Designing a minibinder against a Patescibacteria deaminase

The target is a CMP/dCMP-type deaminase domain-containing protein from the Patescibacteria group.

Target sequence: MLANKNRPSWREYFLKLAEIVKGRSNCLRMSVGVVIVKDKHIISTGYNGTPAGITNCIDGGCKRCKQRHSGELKENERKDLCICIHAEQNALLQTAYHGISTKGAIMYSTTAPCLQCAKHIINAGITEVIFTDNHQDRLGIDLLQKAGIDIEKAR

Starting binder sequence: SEEFFFDPEEIEQAKALVRQIARNDDPDDQGSFNAAVMEILKLGEEYGVSPDEVIELLELLLDVIDQ

Computed backbone of the complex, before any changes:
């Protein structure tokens, strides 16, 4: 049976969905979208932003992000005060919230994971990560590779 | 796996439901957006829409929420 040429591949489809999720991000610093997939079904989504019940970052809910945006703080100054949660972390937390296992799942992200998220991805049992845009450094990618997780830049 | 076929009347019905789902979005709670996305994915399966139509429905969700 011939494939329909107008049909996106599963990879293209899930990356497009991650891009759509990214459009919901409320962080002043950057926007990231993630989908977690198991057996070709999305089991969760996540985008970066303030915790539930906290004013959105774009509306001043994270003082550190507001101060960085205004120039009061430098880009890397006082990151320990940032309350915005990464898209990868939020997607994993949604699976925990709903009691869904991520063992053997694939993560699709609009951005390569940072080092902190890579730690969580490894211990969540994610076996593959696919991303479109580079992160500022390679520390997350390097850790995922050391852990034997398949990681690939789609473009 | 099952193939999805486009039906113009079914996609318009799905769009009406997307607008209803968007009214329940809480902009301060990312969990409500995740629930909205998952509900739209279920609608796509129920209405037998194509992957491109699912993308269209999710883009509509974003457009309505941003209003």

All structures here are computer models, and every effect on binding is predicted from them rather than measured.

What happens when the starting binder takes the edits Phe4 to Tyr, Pro51 to Leu and Ile65 to Leu? Loop residue Phe4 has no lasting contact, while in helix 3 Pro51 rests on target Pro8 and Tyr13, and Ile65 on target Arg24.

Prediction: Computed binding goes up, and this mutant becomes the parent sequence, the base for further edits. Only Leu51 gains a partner, target Trp10, so fuller coverage of this aromatic patch may explain the gain.

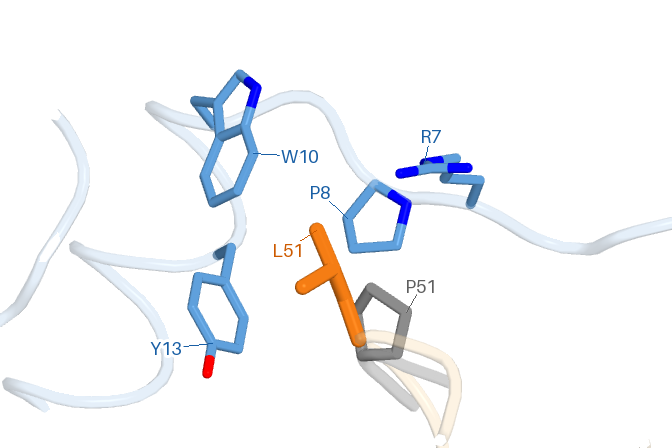
Pro51 to Leu near target Pro8, Trp10 and Tyr13, with the old side chain gray, the new orange and target residues blue. These views use one predicted model apiece and draw its polar contacts as dashes; the discussion ignores those that don't recur across predictions.

How do Leu58 to Val and Leu62 to Thr fare in helix 3? Leu58 touches target Leu17 and Ile20, and Leu62 touches target Gly23 and Arg24.

Prediction: The mutant ranks better, and both edits stay. Val58 keeps target Leu17, and Thr62 keeps target Arg24. In the binder's loop, Pro27 and Asp28 now hydrogen-bond to target Arg24 and Asn56, replacing earlier polar links. Smaller side chains may let the binder settle differently.

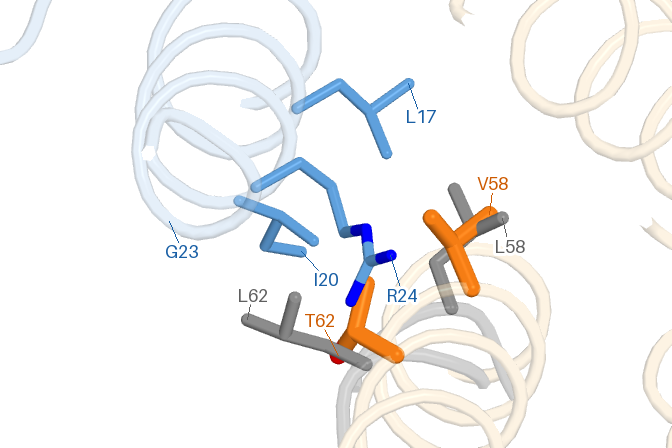
Leu58 to Val and Leu62 to Thr beside target Leu17, Ile20, Gly23 and Arg24.

What follows from Gly31 to Thr, Met38 to Ser and Glu59 to Tyr? In helix 2, Gly31 grazes target Gln94 and Met38 covers target Ile42, Ile43 and Ser44. In helix 3, Glu59 meets target Ile20.

Prediction: Computed binding goes down, so the parent sequence stands. Thr31 hydrogen-bonds to target Gln94 and Tyr59 still meets target Ile20, but Ser38 loses hold of the target's strand. That lost nonpolar contact probably outweighs the new bond.

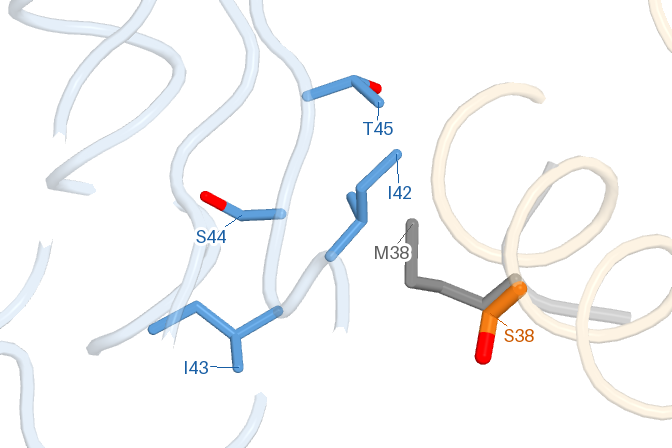
Met38 to Ser beside target Ile42, Ile43 and Ser44.

What about Met38 to Ile with Leu41 to Gln? Both old residues lie against target Ile42, and Met38 extends to target Ile43 and Ser44.

Prediction: The pair is computed to be favorable and joins the parent sequence. Ile38 touches the strand only lightly, while Gln41 adds contact with target His41 and hydrogen-bonds to the backbone of target Ile42. An amide suits an exposed strand edge, which may account for the gain.

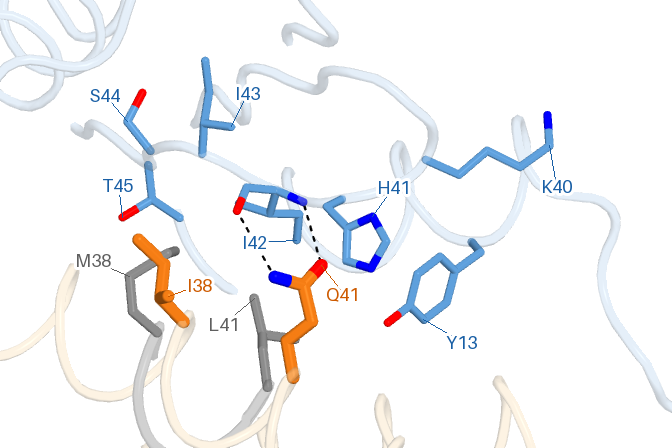
Met38 to Ile and Leu41 to Gln along target His41, Ile42, Ile43 and Ser44.

How does the binder respond to Phe33 to His, Glu45 to Arg and Val58 to Ala? In helix 2, Phe33 sits on target Val21 and Arg24, and Glu45 hydrogen-bonds to target His41. Val58 contacts target Leu17 and Ile20.

Prediction: The mutant ranks far worse and is dropped. It cannot be placed reliably on the target, so its contacts are unknown. Weakening hydrophobic packing on both helices is a plausible cause.

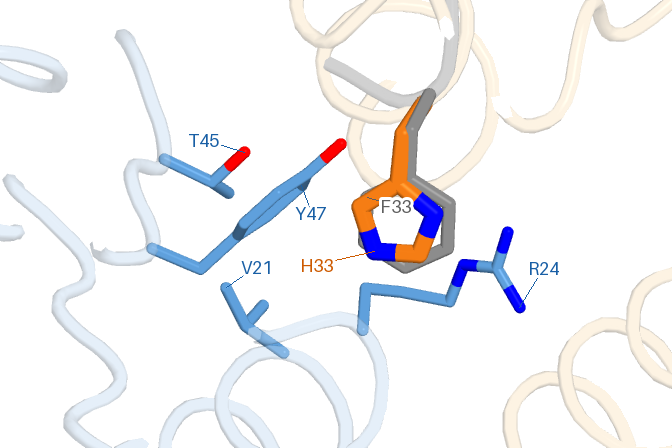
Phe33 to His near target Val21, Arg24 and Tyr47.

Where does Phe33 to Met with Glu45 to Asp rank? Again, Phe33 starts on target Val21 and Arg24, and Glu45 bonds to target His41.

Prediction: It ranks worse, and neither edit is kept. Met33 retains the ring's partners and adds target Tyr47, while the shorter Asp45 only brushes target His41. Binder Asn34 also loses a hydrogen bond to target Thr45. A flexible chain may seat helix 2 less well than a ring.

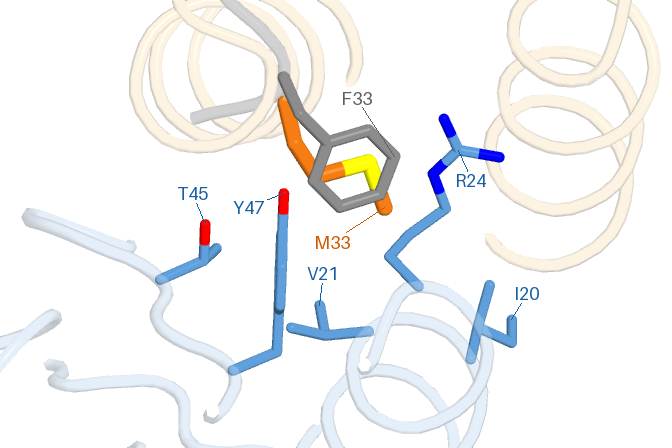
Phe33 to Met near target Val21, Arg24 and Tyr47.

What is the effect of Asn34 to Leu, Leu51 to Met and Asp52 to Ser? Asn34, in helix 2, hydrogen-bonds to target Thr45 and Gln94. Leu51 covers target Pro8, Trp10 and Tyr13, and Asp52 leans on that proline.

Prediction: The set is computed to be unfavorable and is discarded. Met51 keeps the same partners and Ser52 makes only glancing contact. Leu34 fits against target Ser44, Thr45 and Gln94, but its side chain cannot hydrogen-bond, which is probably the main cost.

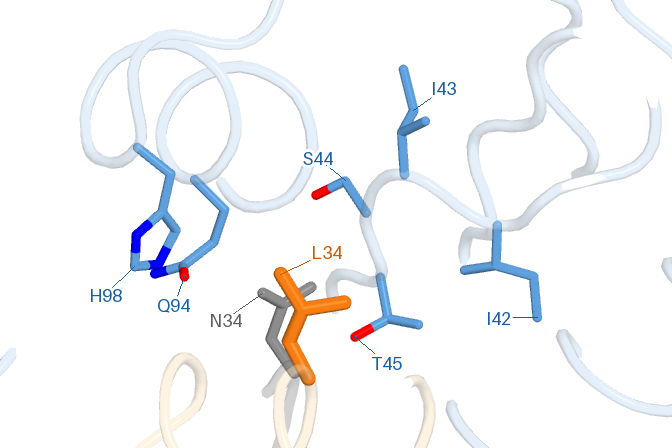
Asn34 to Leu among target Ser44, Thr45 and Gln94.

What do Gln30 to Pro and Asn34 to Asp do in helix 2? Gln30 hydrogen-bonds to the backbone of target Tyr47 and touches target Asn90, while Asn34 bonds to target Thr45 and Gln94.

Prediction: Computed binding goes down sharply, and the parent sequence stays. Asp34 still bonds to target Thr45, but the binder shifts, Pro30 moves to target Ala52 and Tyr97, and the preceding loop loses its hydrogen bonds. Proline's lack of a side-chain amide may underlie the shift.

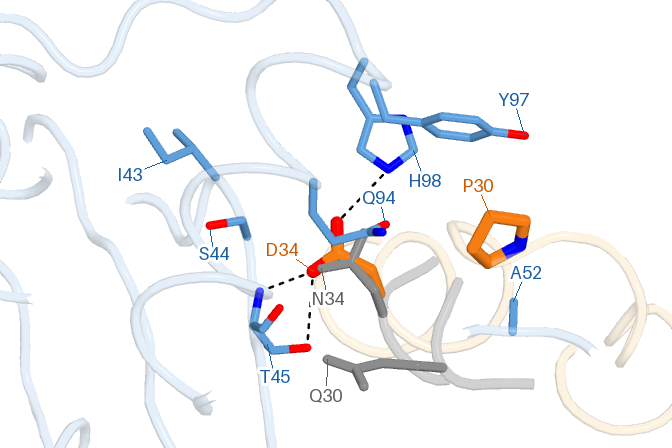
Gln30 to Pro and Asn34 to Asp near target Thr45, Ala52, Gln94 and Tyr97.

How do Glu45 to Ala and Asp52 to Ala compare with the parent sequence? Glu45 bonds to target His41, and Asp52 touches target Pro8.

Prediction: Computed binding is essentially unchanged, and the edits are not adopted. Ala45 loses its contact and Ala52 just skims target Pro8, suggesting that neither acid contributes much.

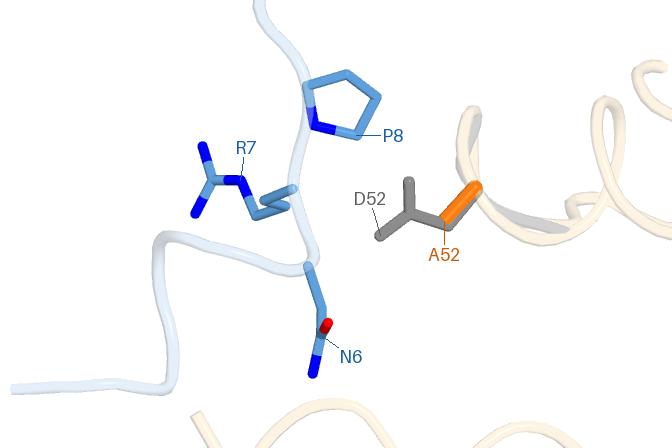
Asp52 to Ala beside target Asn6, Arg7 and Pro8.

What comes of Phe33 to Ser with Glu45 to Asp? The old residues are the ring on target Val21 and Arg24 and the acid bonded to target His41.

Prediction: This mutant ranks far worse, yields no trustworthy model of the complex and is set aside. Since position 45 tolerates alanine, losing the large hydrophobic ring is the likelier cause.

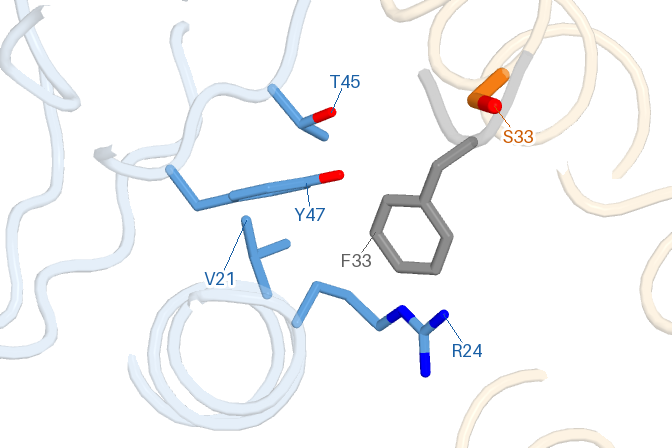
Phe33 to Ser, overlaid on the parent sequence's pose, near target Val21, Arg24 and Tyr47.

What if helix 3 takes Val58 to Gly and Leu65 to Ile? Val58 lies against target Leu17 and Ile20, and Leu65 against target Arg24.

Prediction: The pair is computed to be strongly unfavorable and is rejected, with no dependable placement on the target. Ile65 merely restores the starting residue, so suspicion falls on Gly58, which removes a nonpolar side chain and may loosen the helix.

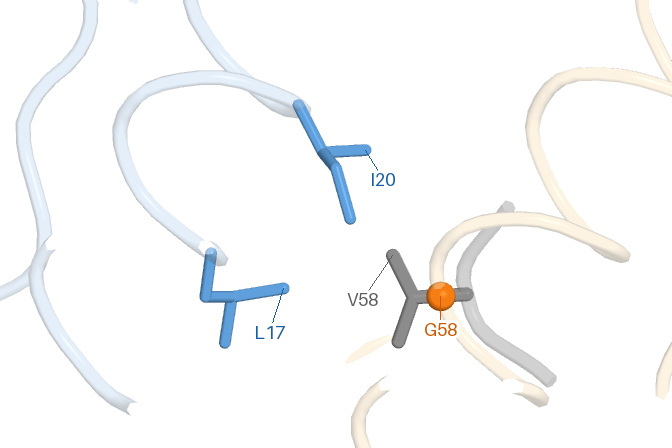
Val58 to Gly opposite target Leu17 and Ile20.

How does Val54 to Phe with Asp66 to Pro fare? In helix 3, Val54 touches target Tyr13, and Asp66 forms a salt bridge with target Arg24.

Prediction: Computed binding goes down steeply, so neither edit stays. Phe54 reaches target Leu17 and Ile42, but binder Leu51 and Asp52 leave target Pro8, and Pro66 trades the salt bridge for a backbone hydrogen bond. Crowding, the lost charge or both could be responsible.

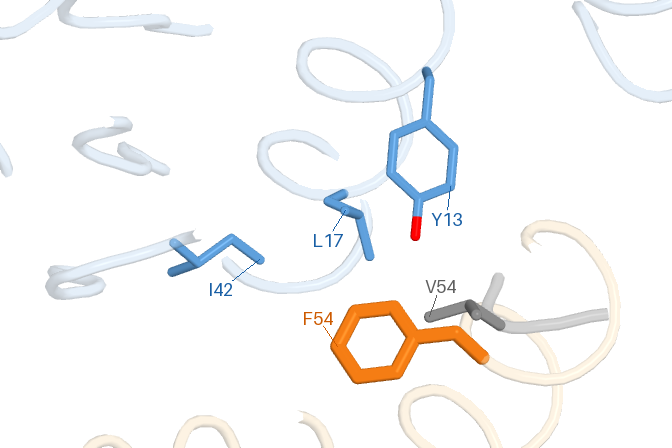
Val54 to Phe among target Tyr13, Leu17 and Ile42.

What results from Gln41 to Glu and Thr62 to Ser? Gln41 touches target His41 and bonds to the backbone of target Ile42, while Thr62 now only grazes target Ile20 and Arg24.

Prediction: The mutant ranks about level, and the parent sequence is retained. Glu41 reproduces glutamine's contacts, so shape and hydrogen bonding may matter more than charge here. Ser62 bonds to target Arg24 without evident net benefit.

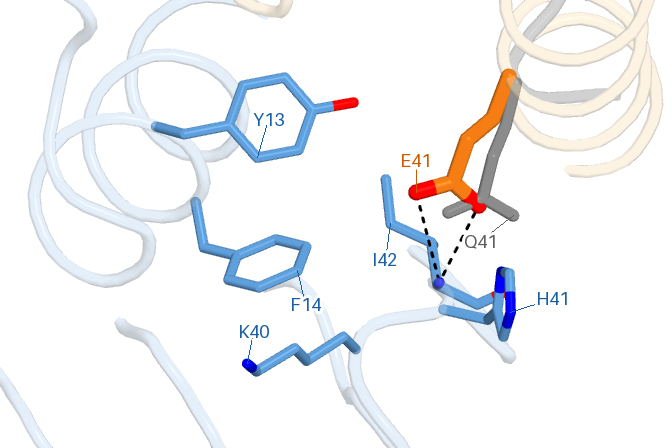
Gln41 to Glu beside target Lys40, His41 and Ile42.

What happens with Phe6 to Asp, Gly48 to Glu and Val49 to Leu? All sit in binder loops, and none touches the target consistently.

Prediction: Computed binding goes up, making this mutant the parent sequence. The new residues form no persistent contacts either, so the contacts do not explain the gain.

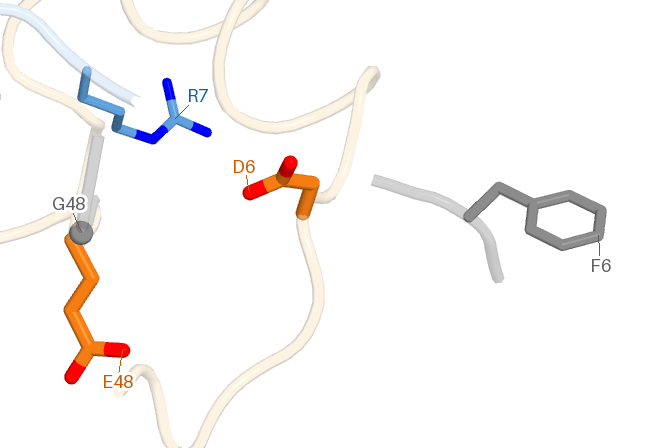
Phe6 to Asp and Gly48 to Glu with target Arg7, the old binder overlaid on the new pose.

Where do Gln30 to Ile, Leu51 to Glu and Val54 to Ala lead? Gln30 bonds to the backbone of target Tyr47, Leu51 covers target Pro8, Trp10 and Tyr13, and Val54 shares that tyrosine.

Prediction: The mutant ranks far worse and is not kept. Ile30 loses the bond to target Tyr47, and Glu51 and Ala54 touch only target Tyr13. A lost polar anchor and a charge on a nonpolar patch probably both contribute.

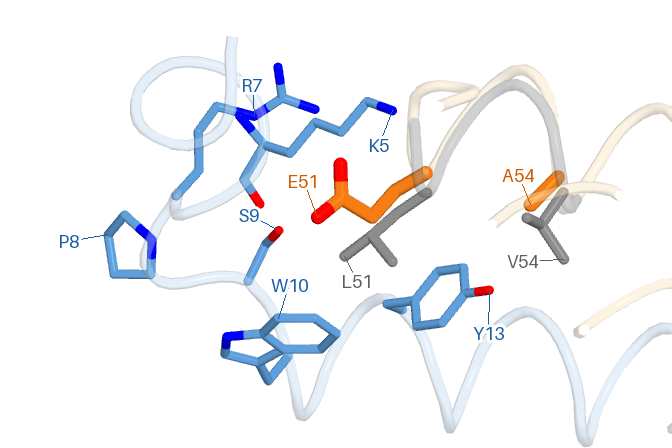
Leu51 to Glu and Val54 to Ala near target Pro8, Trp10 and Tyr13.

How about Gln30 to Pro, Gln41 to Leu and Leu51 to Pro? The glutamines bond to the target backbone at Tyr47 and Ile42, respectively, and Leu51 spans target Pro8, Trp10 and Tyr13.

Prediction: These edits are computed to be highly unfavorable and are left out. Both backbone bonds disappear, as does the contact with target Trp10. The losses likely add up, though their shares cannot be separated.

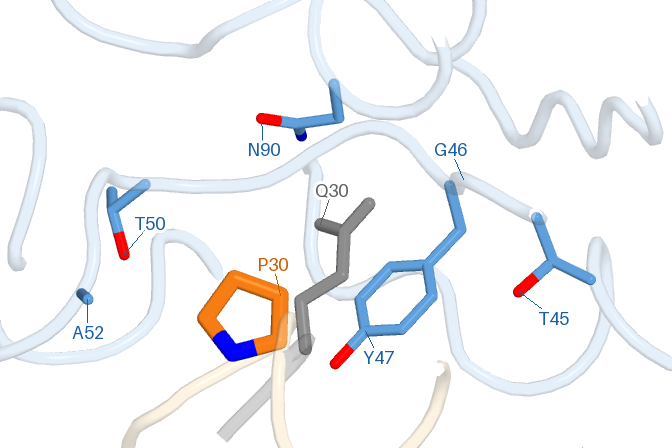
Gln30 to Pro near target Gly46, Tyr47, Ala52 and Asn90.

What is expected of Asn34 to Leu with Gln41 to Gly? Asn34 bonds to target Thr45 and Gln94, and Gln41 holds target His41 and Ile42.

Prediction: Computed binding goes down, leaving the parent sequence in place. Leu34 touches target Ser44, Thr45 and Gln94 without hydrogen bonds, and Gly41 has no stable contact. Helix 2 probably grips the strand less well.

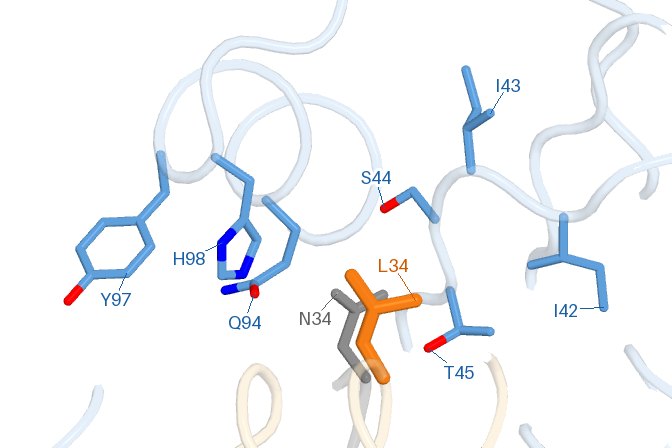
Asn34 to Leu beside target Ser44, Thr45 and Gln94.

The best design overall is the mutant that adds Phe6 to Asp, Gly48 to Glu and Val49 to Leu. It inherits binder Tyr4, Ile38, Gln41, Leu51, Val58, Thr62 and Leu65, and ranks far better than the start in computed binding.

Final binder sequence: SEEYFDDPEEIEQAKALVRQIARNDDPDDQGSFNAAVIEIQKLGEEYELSLDEVIELVELLTDVLDQ

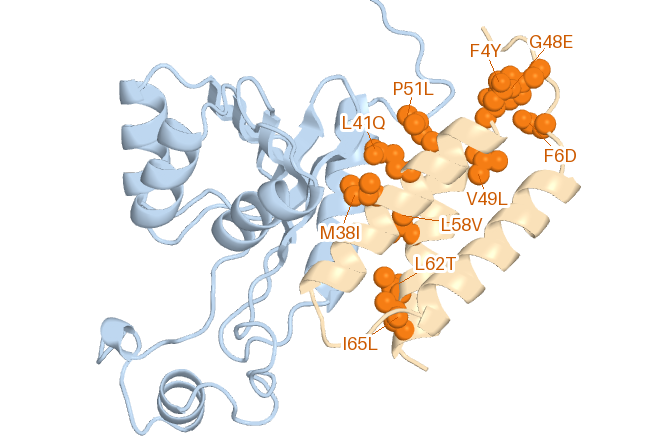
The final complex, with the target pale blue, the binder pale orange and side chains that differ from the start as orange spheres.

Against this target, the predictions favor hydrogen bonds from binder helix 2 to the target's strand and its surroundings: Gln30 to target Tyr47, Asn34 to target Thr45 and Gln94, and Gln or Glu at 41 to target Ile42. They also favor nonpolar packing, with Phe33 on target Val21 and Arg24, Ile or Met at 38 on target Ile42 and Ile43, and Leu51 on target Pro8, Trp10 and Tyr13. Compact valines at binder positions 54 and 58 suit the target helix bearing Tyr13, Leu17 and Ile20, while binder positions 45 and 52 appear tolerant.

Because the edits come in groups, advice on single positions is inferred. On the binder, the predictions argue against replacing the amides at 30 and 34 with nonpolar residues, giving up phenylalanine at 33, putting serine at 38 or shrinking 58 below valine. More tentatively, they disfavor a charge at 51, a bulky ring at 54 and proline at 66.